The target is UPF0237 protein GCWU000321_00289 from Veillonellaceae.

Target sequence: MKKIVVTVIGADSVGIVAGVTKELALQNINILDISQTILDGIFDMILICDMEKAKGTLKDVQDALGMLGKELGVDVRVQLADIFYAMHRI

Starting minibinder sequence: SRRRLKRAVKRFARLTMAFLILAGRVVMKDPSKKDEVDKAEEINEEMIAYVLKALKKPLSKKEIKELSKRINDHNNSLESFIEYLERLLQ

The predicted pose of the binder on its target:
Amino acid sequence: MKKIVVTVIGADSVGIVAGVTKELALQNINILDISQTILDGIFDMILICDMEKAKGTLKDVQDALGMLGKELGVDVRVQLADIFYAMHRI
Amino acid sequence: SRRRLKRAVKRFARLTMAFLILAGRVVMKDPSKKDEVDKAEEINEEMIAYVLKALKKPLSKKEIKELSKRINDHNNSLESFIEYLERLLQ
């Protein structure tokens, strides 16, 4: 499958999780795992997602989530997660 | 050997995750670093795509050795950039 990692990092504020997960749903991207930590007001969230049925390309998703990050005041990055599983195929 | 390639890919995956988190923290602390961090992410993204494409087919012994070297050269550069990001944070 086409897996991506989404990292969301910034000051903790209301609506970050809701905004990010809503955008992923609009892109038809299935969330497989969520991990988050809030320490000293810094929000670190890591999502593993499946974009096999996504409406757009990786670049489209990166652009949309990057724009959302600017709106929410957080840094949002999207990368292919298949690299984290690639050693199983070696 | 396949074991050396596996270790190189495991290291690449680990460094990529560390980079994504540190990149976000640096940009949140000092937005003027965004362009530099984004360029490094683009280089890393291209390397991810290259490695994943190379691993989709059987590799000869020569190809395994060449790929391992290419990945480890990148890993060394990525680790140096990660150390730079760590210094920017403290």
């Amino acid at each position: 499958m086409k897996k991506i990692v989404v990292t969301v990092i910034g000051a903790d504020s209301v609506g970050i999780v809701a905004g990010v997960t809503k955008e992923l749903a609009l892109q038809n991207i299935n969330i497989l795992d969520i991990s988050q930590t809030i320490l000293d007001g810094i929000f670190d969230m890591i999502l593993i997602c499946d974009m096999e049925k996504a409406k757009g390309t990786l670049k489209d998703v990166q652009d949309a989530l990057g724009m959302l990050g600017k709106e929410l005041g957080v840094d949002v990055r999207v990368q292919l997660a298949d690299i984290f599983y690639a050693m199983h195929r070696i | 050997s396949r074991r050396r390639l596996k270790r190189a890919v495991k290291r690449f995956a680990r460094l990529t995750m560390a980079f994504l988190i540190l990149a976000g923290r640096v940009v949140m602390k000092d937005p003027s670093k965004k362009d530099e961090v984004d360029k490094a992410e683009e280089i890393n993204e291209e390397m991810i795509a290259y490695v994943l494409k190379a691993l989709k087919k059987p590799l000869s012994k020569k190809e395994i050795k060449e790929l391992s070297k290419r990945i480890n050269d990148h890993n060394n550069s990525l680790e140096s950039f990660i150390e730079y990001l760590e210094r920017l944070l403290q």

All structures and binding outcomes here are computed predictions, not measurements.

Q: The first round makes the replacement p.Asn44Leu in the binder's second helix, where Asn44 has no steady contact with the target. How does it compare with the starting design?

A: Predicted binding is improved, and this becomes the running best. Leu44 makes no steady contact either, so its effect may be indirect, perhaps because leucine favors a helix more than asparagine does. Elsewhere, the binder gains packing on target Ile9, Ile46 and Met87, while its Ile48 leaves target Gln79 and Ile83.

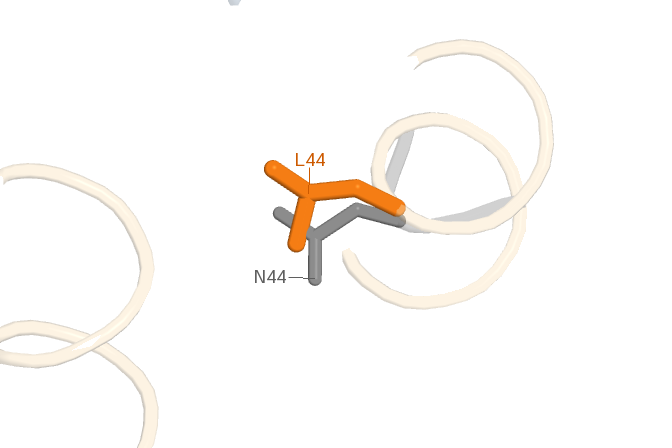
Binder p.Asn44Leu, with no target residue near enough to draw; close-ups show old side chains in gray, new ones in orange and target residues in blue. Only one of the repeated predictions is pictured each time, with dashes for its possible hydrogen bonds; a bond that most other predictions lack is treated as absent in the text.

Q: Binder Val27, in the first helix, grazes target Asp75 and Arg77, and Val37, in the second, grazes that same arginine. What does p.Val27His/p.Val37Tyr do?

A: Predicted affinity is much lower. His27 rests on target Asp75 and Tyr37 on target Arg77, but that arginine loses its salt bridge to binder Asp38 and its contact with binder Ala23. The larger rings may disturb how it is held.

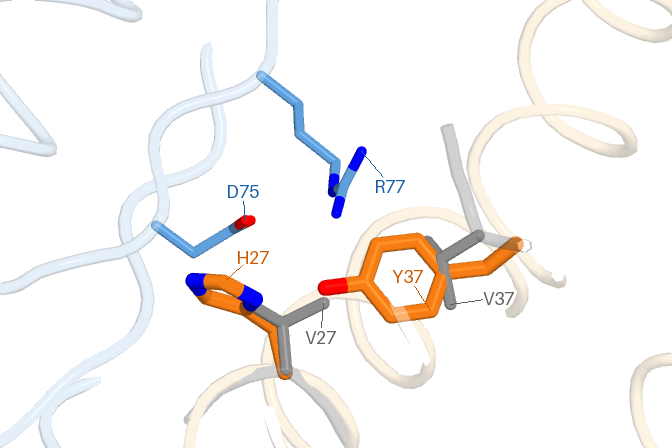
Binder p.Val27His/p.Val37Tyr beside target Asp75 and Arg77.

Q: In the binder's second helix, Asp38 forms a salt bridge with target Arg77, while Glu45 hydrogen-bonds to target Gln62 and Gln79. How does p.Asp38Tyr/p.Glu45Tyr fare?

A: Predicted binding is sharply reduced, and the binder cannot be placed reliably. Removing a charged partner of target Arg77 and adding bulk near the glutamines could both contribute.

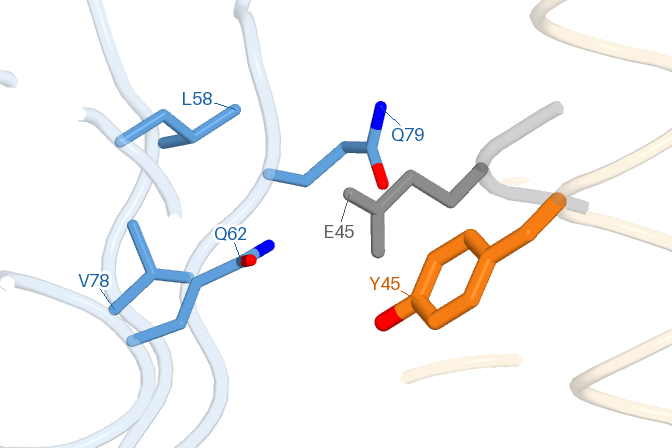
Binder p.Glu45Tyr with target Leu58, Gln62, Val78 and Gln79.

Q: Binder Ala23, in the first helix, lies against target Arg77, and binder Glu45 bonds to the target glutamines. What follows from p.Ala23Pro/p.Glu45Arg?

A: Predicted affinity is far lower. No dependable pose emerges, so contacts cannot explain why, though proline often breaks helices and arginine reverses the charge at binder position 45.

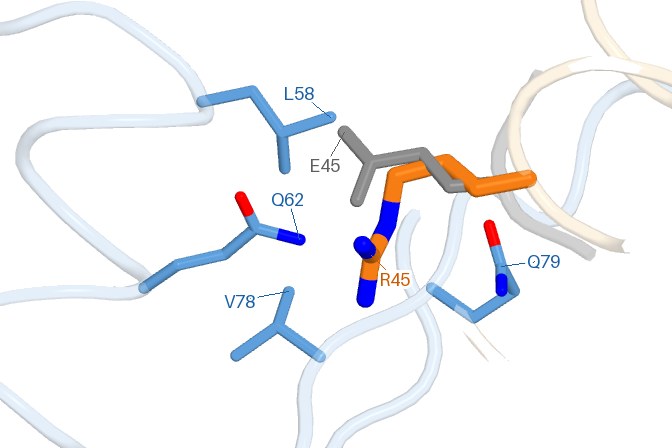
Binder p.Glu45Arg with target Leu58, Gln62, Val78 and Gln79.

Q: What about p.Val27Ile/p.Glu45Arg, which pairs the same glutamate replacement with a change to the binder valine that skims target Asp75 and Arg77?

A: This round leaves predicted binding greatly reduced. Ile27 has no steady target contact, and Arg45 only brushes target Gln62. The lost hydrogen bonds to target Gln62 and Gln79 are a plausible cause, although neither replacement is tested alone.

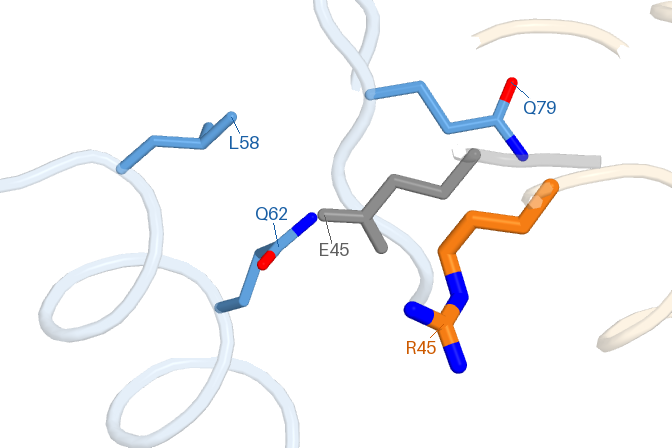
Binder p.Glu45Arg near target Leu58, Gln62 and Gln79.

Q: Binder Val37 lightly touches target Arg77, and binder Glu45 bonds to target Gln62 and Gln79. What is the effect of p.Val37Ile/p.Glu45Thr?

A: Predicted affinity is higher, and both replacements join Leu44 in the running best. Thr45 keeps the hydrogen bonds, while Ile37 still only grazes target Arg77. Binder Ile48 regains target Gln79 and Ile83, and binder Met28 trades target Ile9 and Val74 for Ile42. A short polar side chain may let the helix settle more snugly, but either replacement could be responsible.

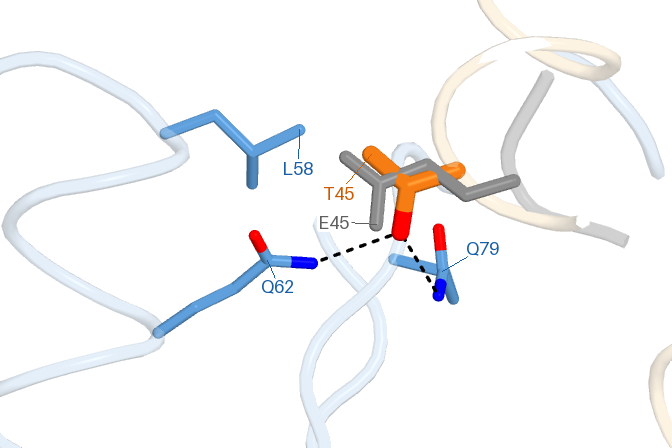
Binder p.Glu45Thr near target Leu58, Gln62 and Gln79.

Q: Ile48, in the binder's second helix, sits against target Gln79 and Ile83. What happens with p.Ile48Val?

A: Predicted binding is essentially unchanged, so the running best keeps Ile48. Valine reaches target Gln79, Leu80 and Ile83, while binder Leu20 and Glu41 lose their hold on target Gln79. A slightly smaller branched hydrophobic residue seems to serve about as well.

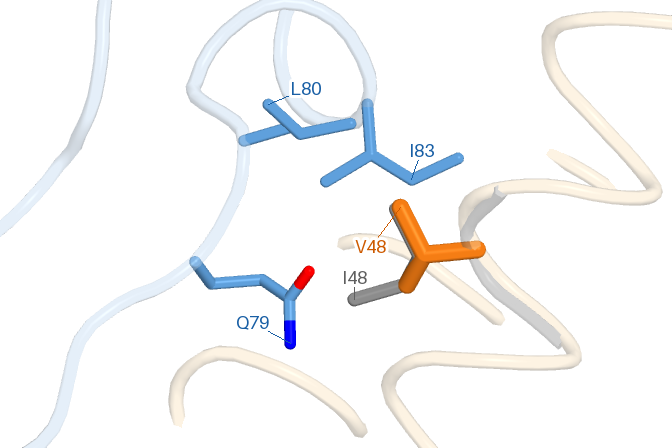
Binder p.Ile48Val against target Gln79, Leu80 and Ile83.

Q: Binder Leu5, early in the first helix, contacts target Ile90, and binder Thr45 bonds to target Gln62 and Gln79. How does p.Leu5Arg/p.Thr45His compare?

A: It has much lower predicted affinity. Arg5 scarcely reaches target Ile90, and His45 keeps the bond to target Gln79 but not Gln62. Binder Lys6 and Val9 also lose target Met87, so looser hydrophobic packing may add to the cost of the missing bond.

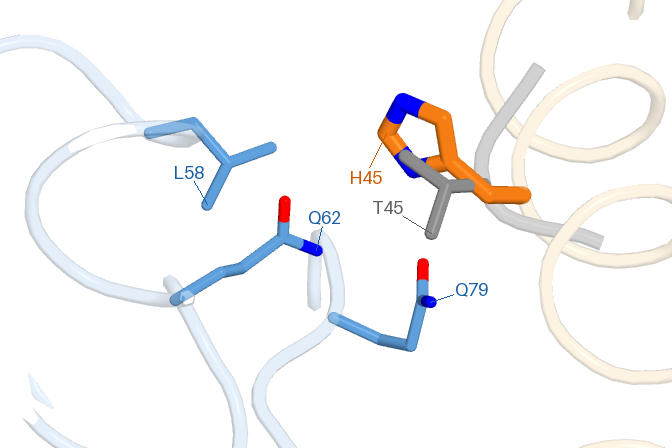
Binder p.Thr45His with target Leu58, Gln62 and Gln79.

Q: Leu20, in the binder's first helix, lies across the target's strand residues Thr7, Arg77 and Gln79. What does p.Leu20Asp do?

A: Predicted binding is strongly reduced. Aspartate makes only glancing contact with those residues and target Ile9. Despite the nearby arginine, this spot appears to need nonpolar bulk, and shielding a short charged side chain from water is probably costly.

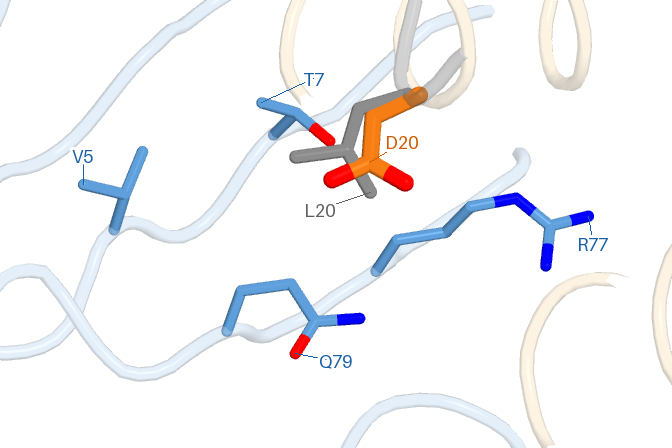
Binder p.Leu20Asp over target Val5, Thr7, Arg77 and Gln79.

Q: Binder Leu5 touches target Ile90, and binder Val51, in the second helix, touches target Ile83. What comes of p.Leu5Lys/p.Val51Ile?

A: The pair gives far lower predicted affinity. Ile51 still meets target Ile83, though binder Ile48 no longer does, and Lys5 finds no steady partner. As with arginine, a charged residue at binder position 5 may cover target Ile90 poorly.

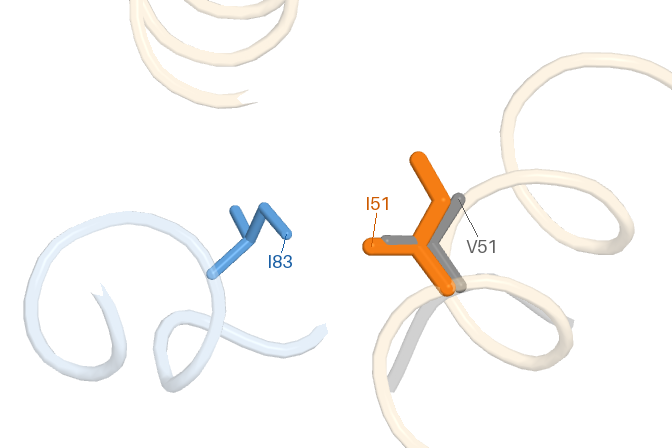
Binder p.Val51Ile beside target Ile83.

Q: Lys6, in the binder's first helix, rests on target Met87 and Ile90, and Leu55, in its second, also meets target Ile90. How does p.Lys6His/p.Leu55Ile fare?

A: Predicted affinity is about the same, and neither replacement is kept. His6 retains target Met87, while Ile55 shifts to target Ala86. Both give up target Ile90, suggesting some latitude at this edge of the interface.

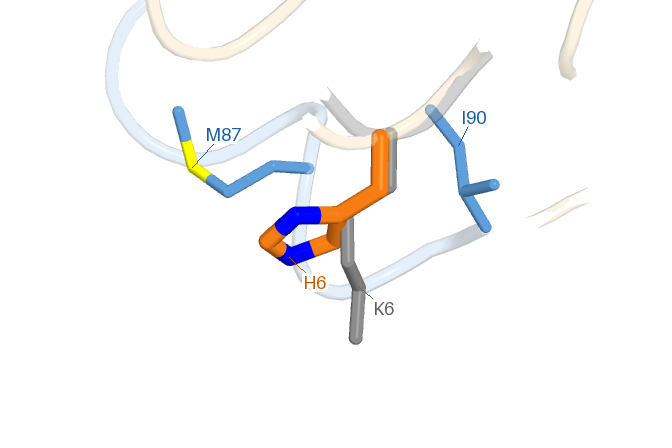
Binder p.Lys6His beside target Met87 and Ile90.

Q: Leu52, in the binder's second helix, nestles against target Leu80, Asp82 and Ile83. What is the result of p.Leu52Phe?

A: Predicted binding is greatly reduced, with no trustworthy placement of the binder. Since phenylalanine is also hydrophobic, the likely problem is shape, with a rigid ring failing to fit where leucine does.

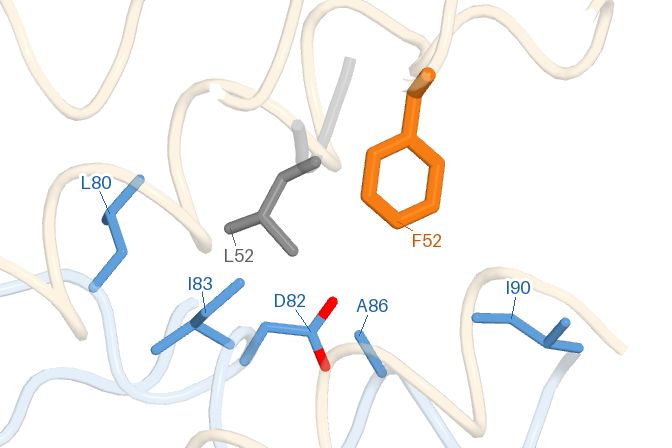
Binder p.Leu52Phe laid onto the running best's pose, with target Leu80, Asp82, Ile83, Ala86 and Ile90.

Q: Binder Leu20 covers target Thr7, Arg77 and Gln79, while its neighbor Ile21 brushes target Thr7, Ile9 and Ile46. What does p.Leu20Asn/p.Ile21Gln do?

A: Predicted affinity is lower. Asn20 holds only target Thr7, and Gln21 makes just faint contacts. The salt bridge from binder Arg25 to target Asp44 disappears, and binder Lys34 comes near the like charge of target Arg77. Polar amides seem ill suited to this patch of strands.

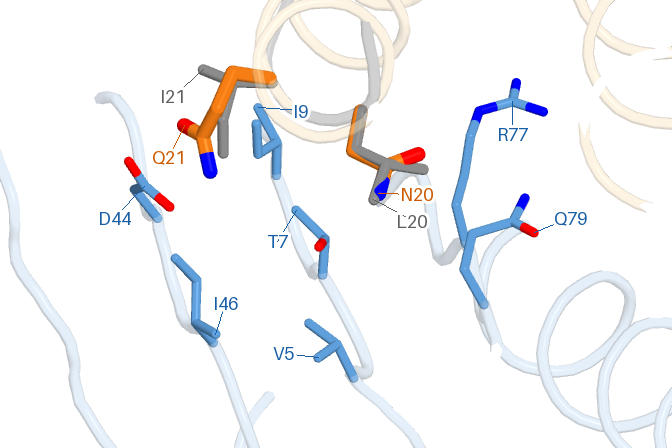
Binder p.Leu20Asn/p.Ile21Gln with target residues including Thr7, Ile9, Asp44, Ile46 and Arg77.

Q: With binder Leu20 on the target's strands and binder Leu52 against target Leu80, Asp82 and Ile83, how does p.Leu20Val/p.Leu52Tyr turn out?

A: Predicted binding is much reduced. Val20 keeps target Thr7 and Gln79 but loses Arg77, while Tyr52 keeps target Leu80 and Asp82 but loses Ile83. Valine may be too short and tyrosine too bulky, though this round cannot separate their effects.

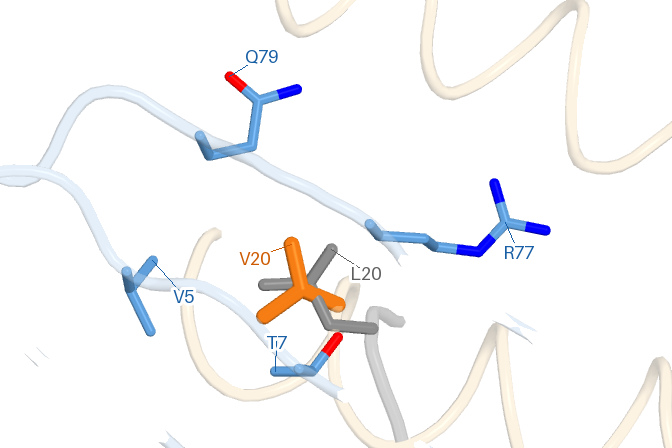
Binder p.Leu20Val over target Val5, Thr7, Arg77 and Gln79.

Q: Met28, late in the binder's first helix, contacts target Gly10, Ala11 and Ile42, and binder Leu52 contacts target Leu80, Asp82 and Ile83. What follows from p.Met28Gln/p.Leu52Phe?

A: Predicted affinity is far lower, and the binder's position is uncertain. Phe52 does this on its own, so the round says little about Gln28.

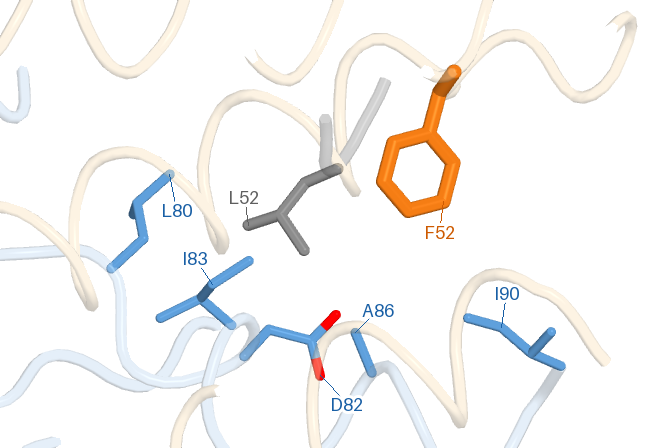
Binder p.Leu52Phe overlaid on the running best's pose, near target Leu80, Asp82, Ile83, Ala86 and Ile90.

Q: In the binder's first helix, Lys6 and Val9 both touch target Met87 and Ile90, and Val9 also meets target Ala86. What happens with p.Lys6Leu/p.Val9Phe?

A: Predicted binding is sharply reduced. Both positions keep their partners and Phe9 adds target Ile83, while binder Glu41 loses its hydrogen bond to target Gln79. These contacts do not readily explain so large a drop.

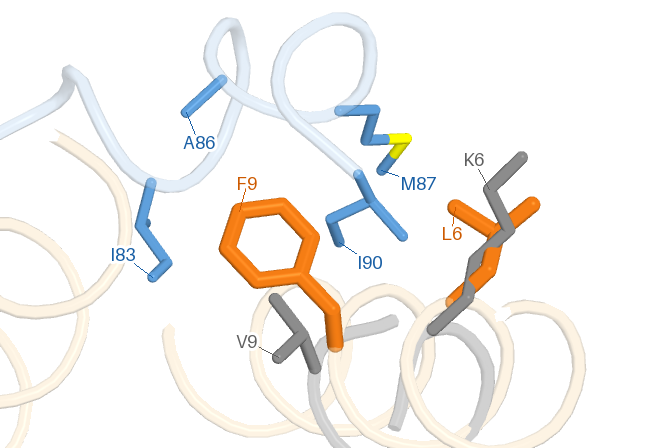
Binder p.Lys6Leu/p.Val9Phe against target Ile83, Ala86, Met87 and Ile90.

Q: Binder Val51 and Leu52 share target Ile83, and Leu52 also reaches target Leu80 and Asp82. How does p.Val51Met/p.Leu52Gly compare?

A: Its predicted affinity is much lower. Neither new residue holds a steady contact, and binder Phe12 also loses target Ile83. Glycine probably leaves a gap and loosens the helix, though methionine may contribute to the drop.

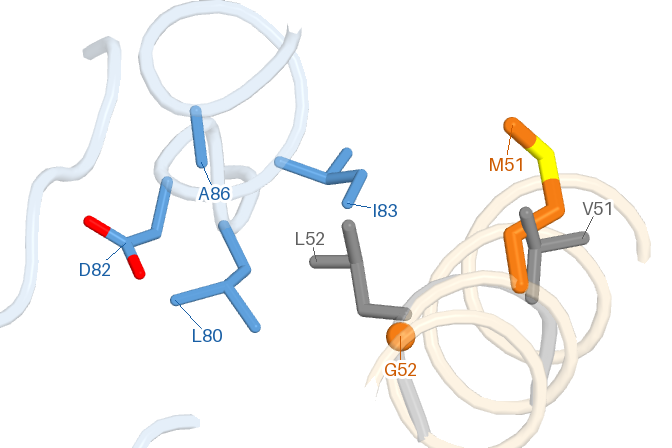
Binder p.Val51Met/p.Leu52Gly with target Leu80, Asp82, Ile83 and Ala86.

Q: Binder Val51 lies against target Ile83, and binder Leu55 against target Ile90. What does p.Val51Phe/p.Leu55Phe do?

A: Predicted binding is greatly reduced. Phe55 contacts target Ala86 and Ile90, but Phe51 only skims target Ile83, which also loses binder Ile48. The rings may be too large for close packing against the target's helix.

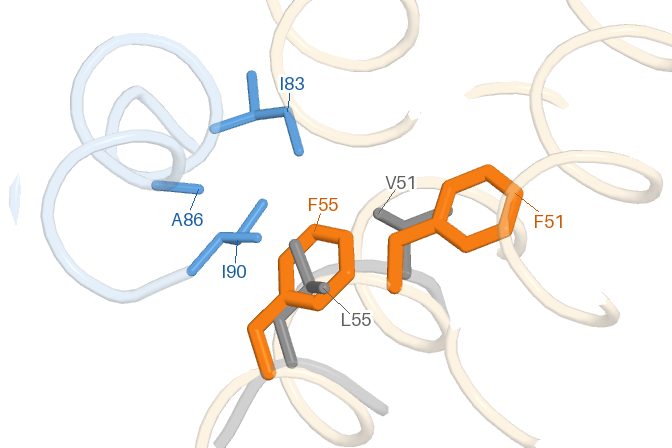
Binder p.Val51Phe/p.Leu55Phe beside target Ile83, Ala86 and Ile90.

The best design overall carries p.Val37Ile/p.Asn44Leu/p.Glu45Thr, and its predicted affinity is much higher than that of the start, with a confidently modelled interface.

Final sequence: SRRRLKRAVKRFARLTMAFLILAGRVVMKDPSKKDEIDKAEEILTEMIAYVLKALKKPLSKKEIKELSKRINDHNNSLESFIEYLERLLQ

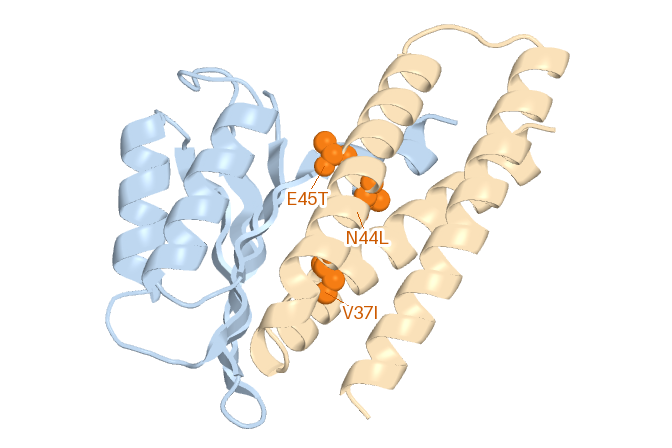
The whole final complex, with the target pale blue, the binder pale orange and the side chains that differ from the start as orange spheres.

Against this target, the predictions favor closely fitted aliphatic side chains. The clearest cases are binder Leu20, over target Thr7, Arg77 and Gln79, and binder Leu52, against target Leu80, Asp82 and Ile83. Binder Leu5, Val9, Ile48, Val51 and Leu55 extend the hydrophobic cover along the target from Ile83 to Ile90, with valine tolerated at binder position 48.

Among polar contacts, the favored design holds target Arg77 with binder Asp38 and Glu41, and pairs target Asp44 with binder Arg25. Its compact Thr45, which arrives together with Ile37, hydrogen-bonds to target Gln62 and Gln79. Leucine at binder position 44 improves predicted binding without any steady target contact.

The predictions argue most directly against aspartate at binder position 20 and phenylalanine at 52. Paired replacements add less certain warnings against positive charge at binder position 5, other short side chains at 20 or 52, large ones at 45, proline within a helix, and aromatic bulk at 9, 51 or 55.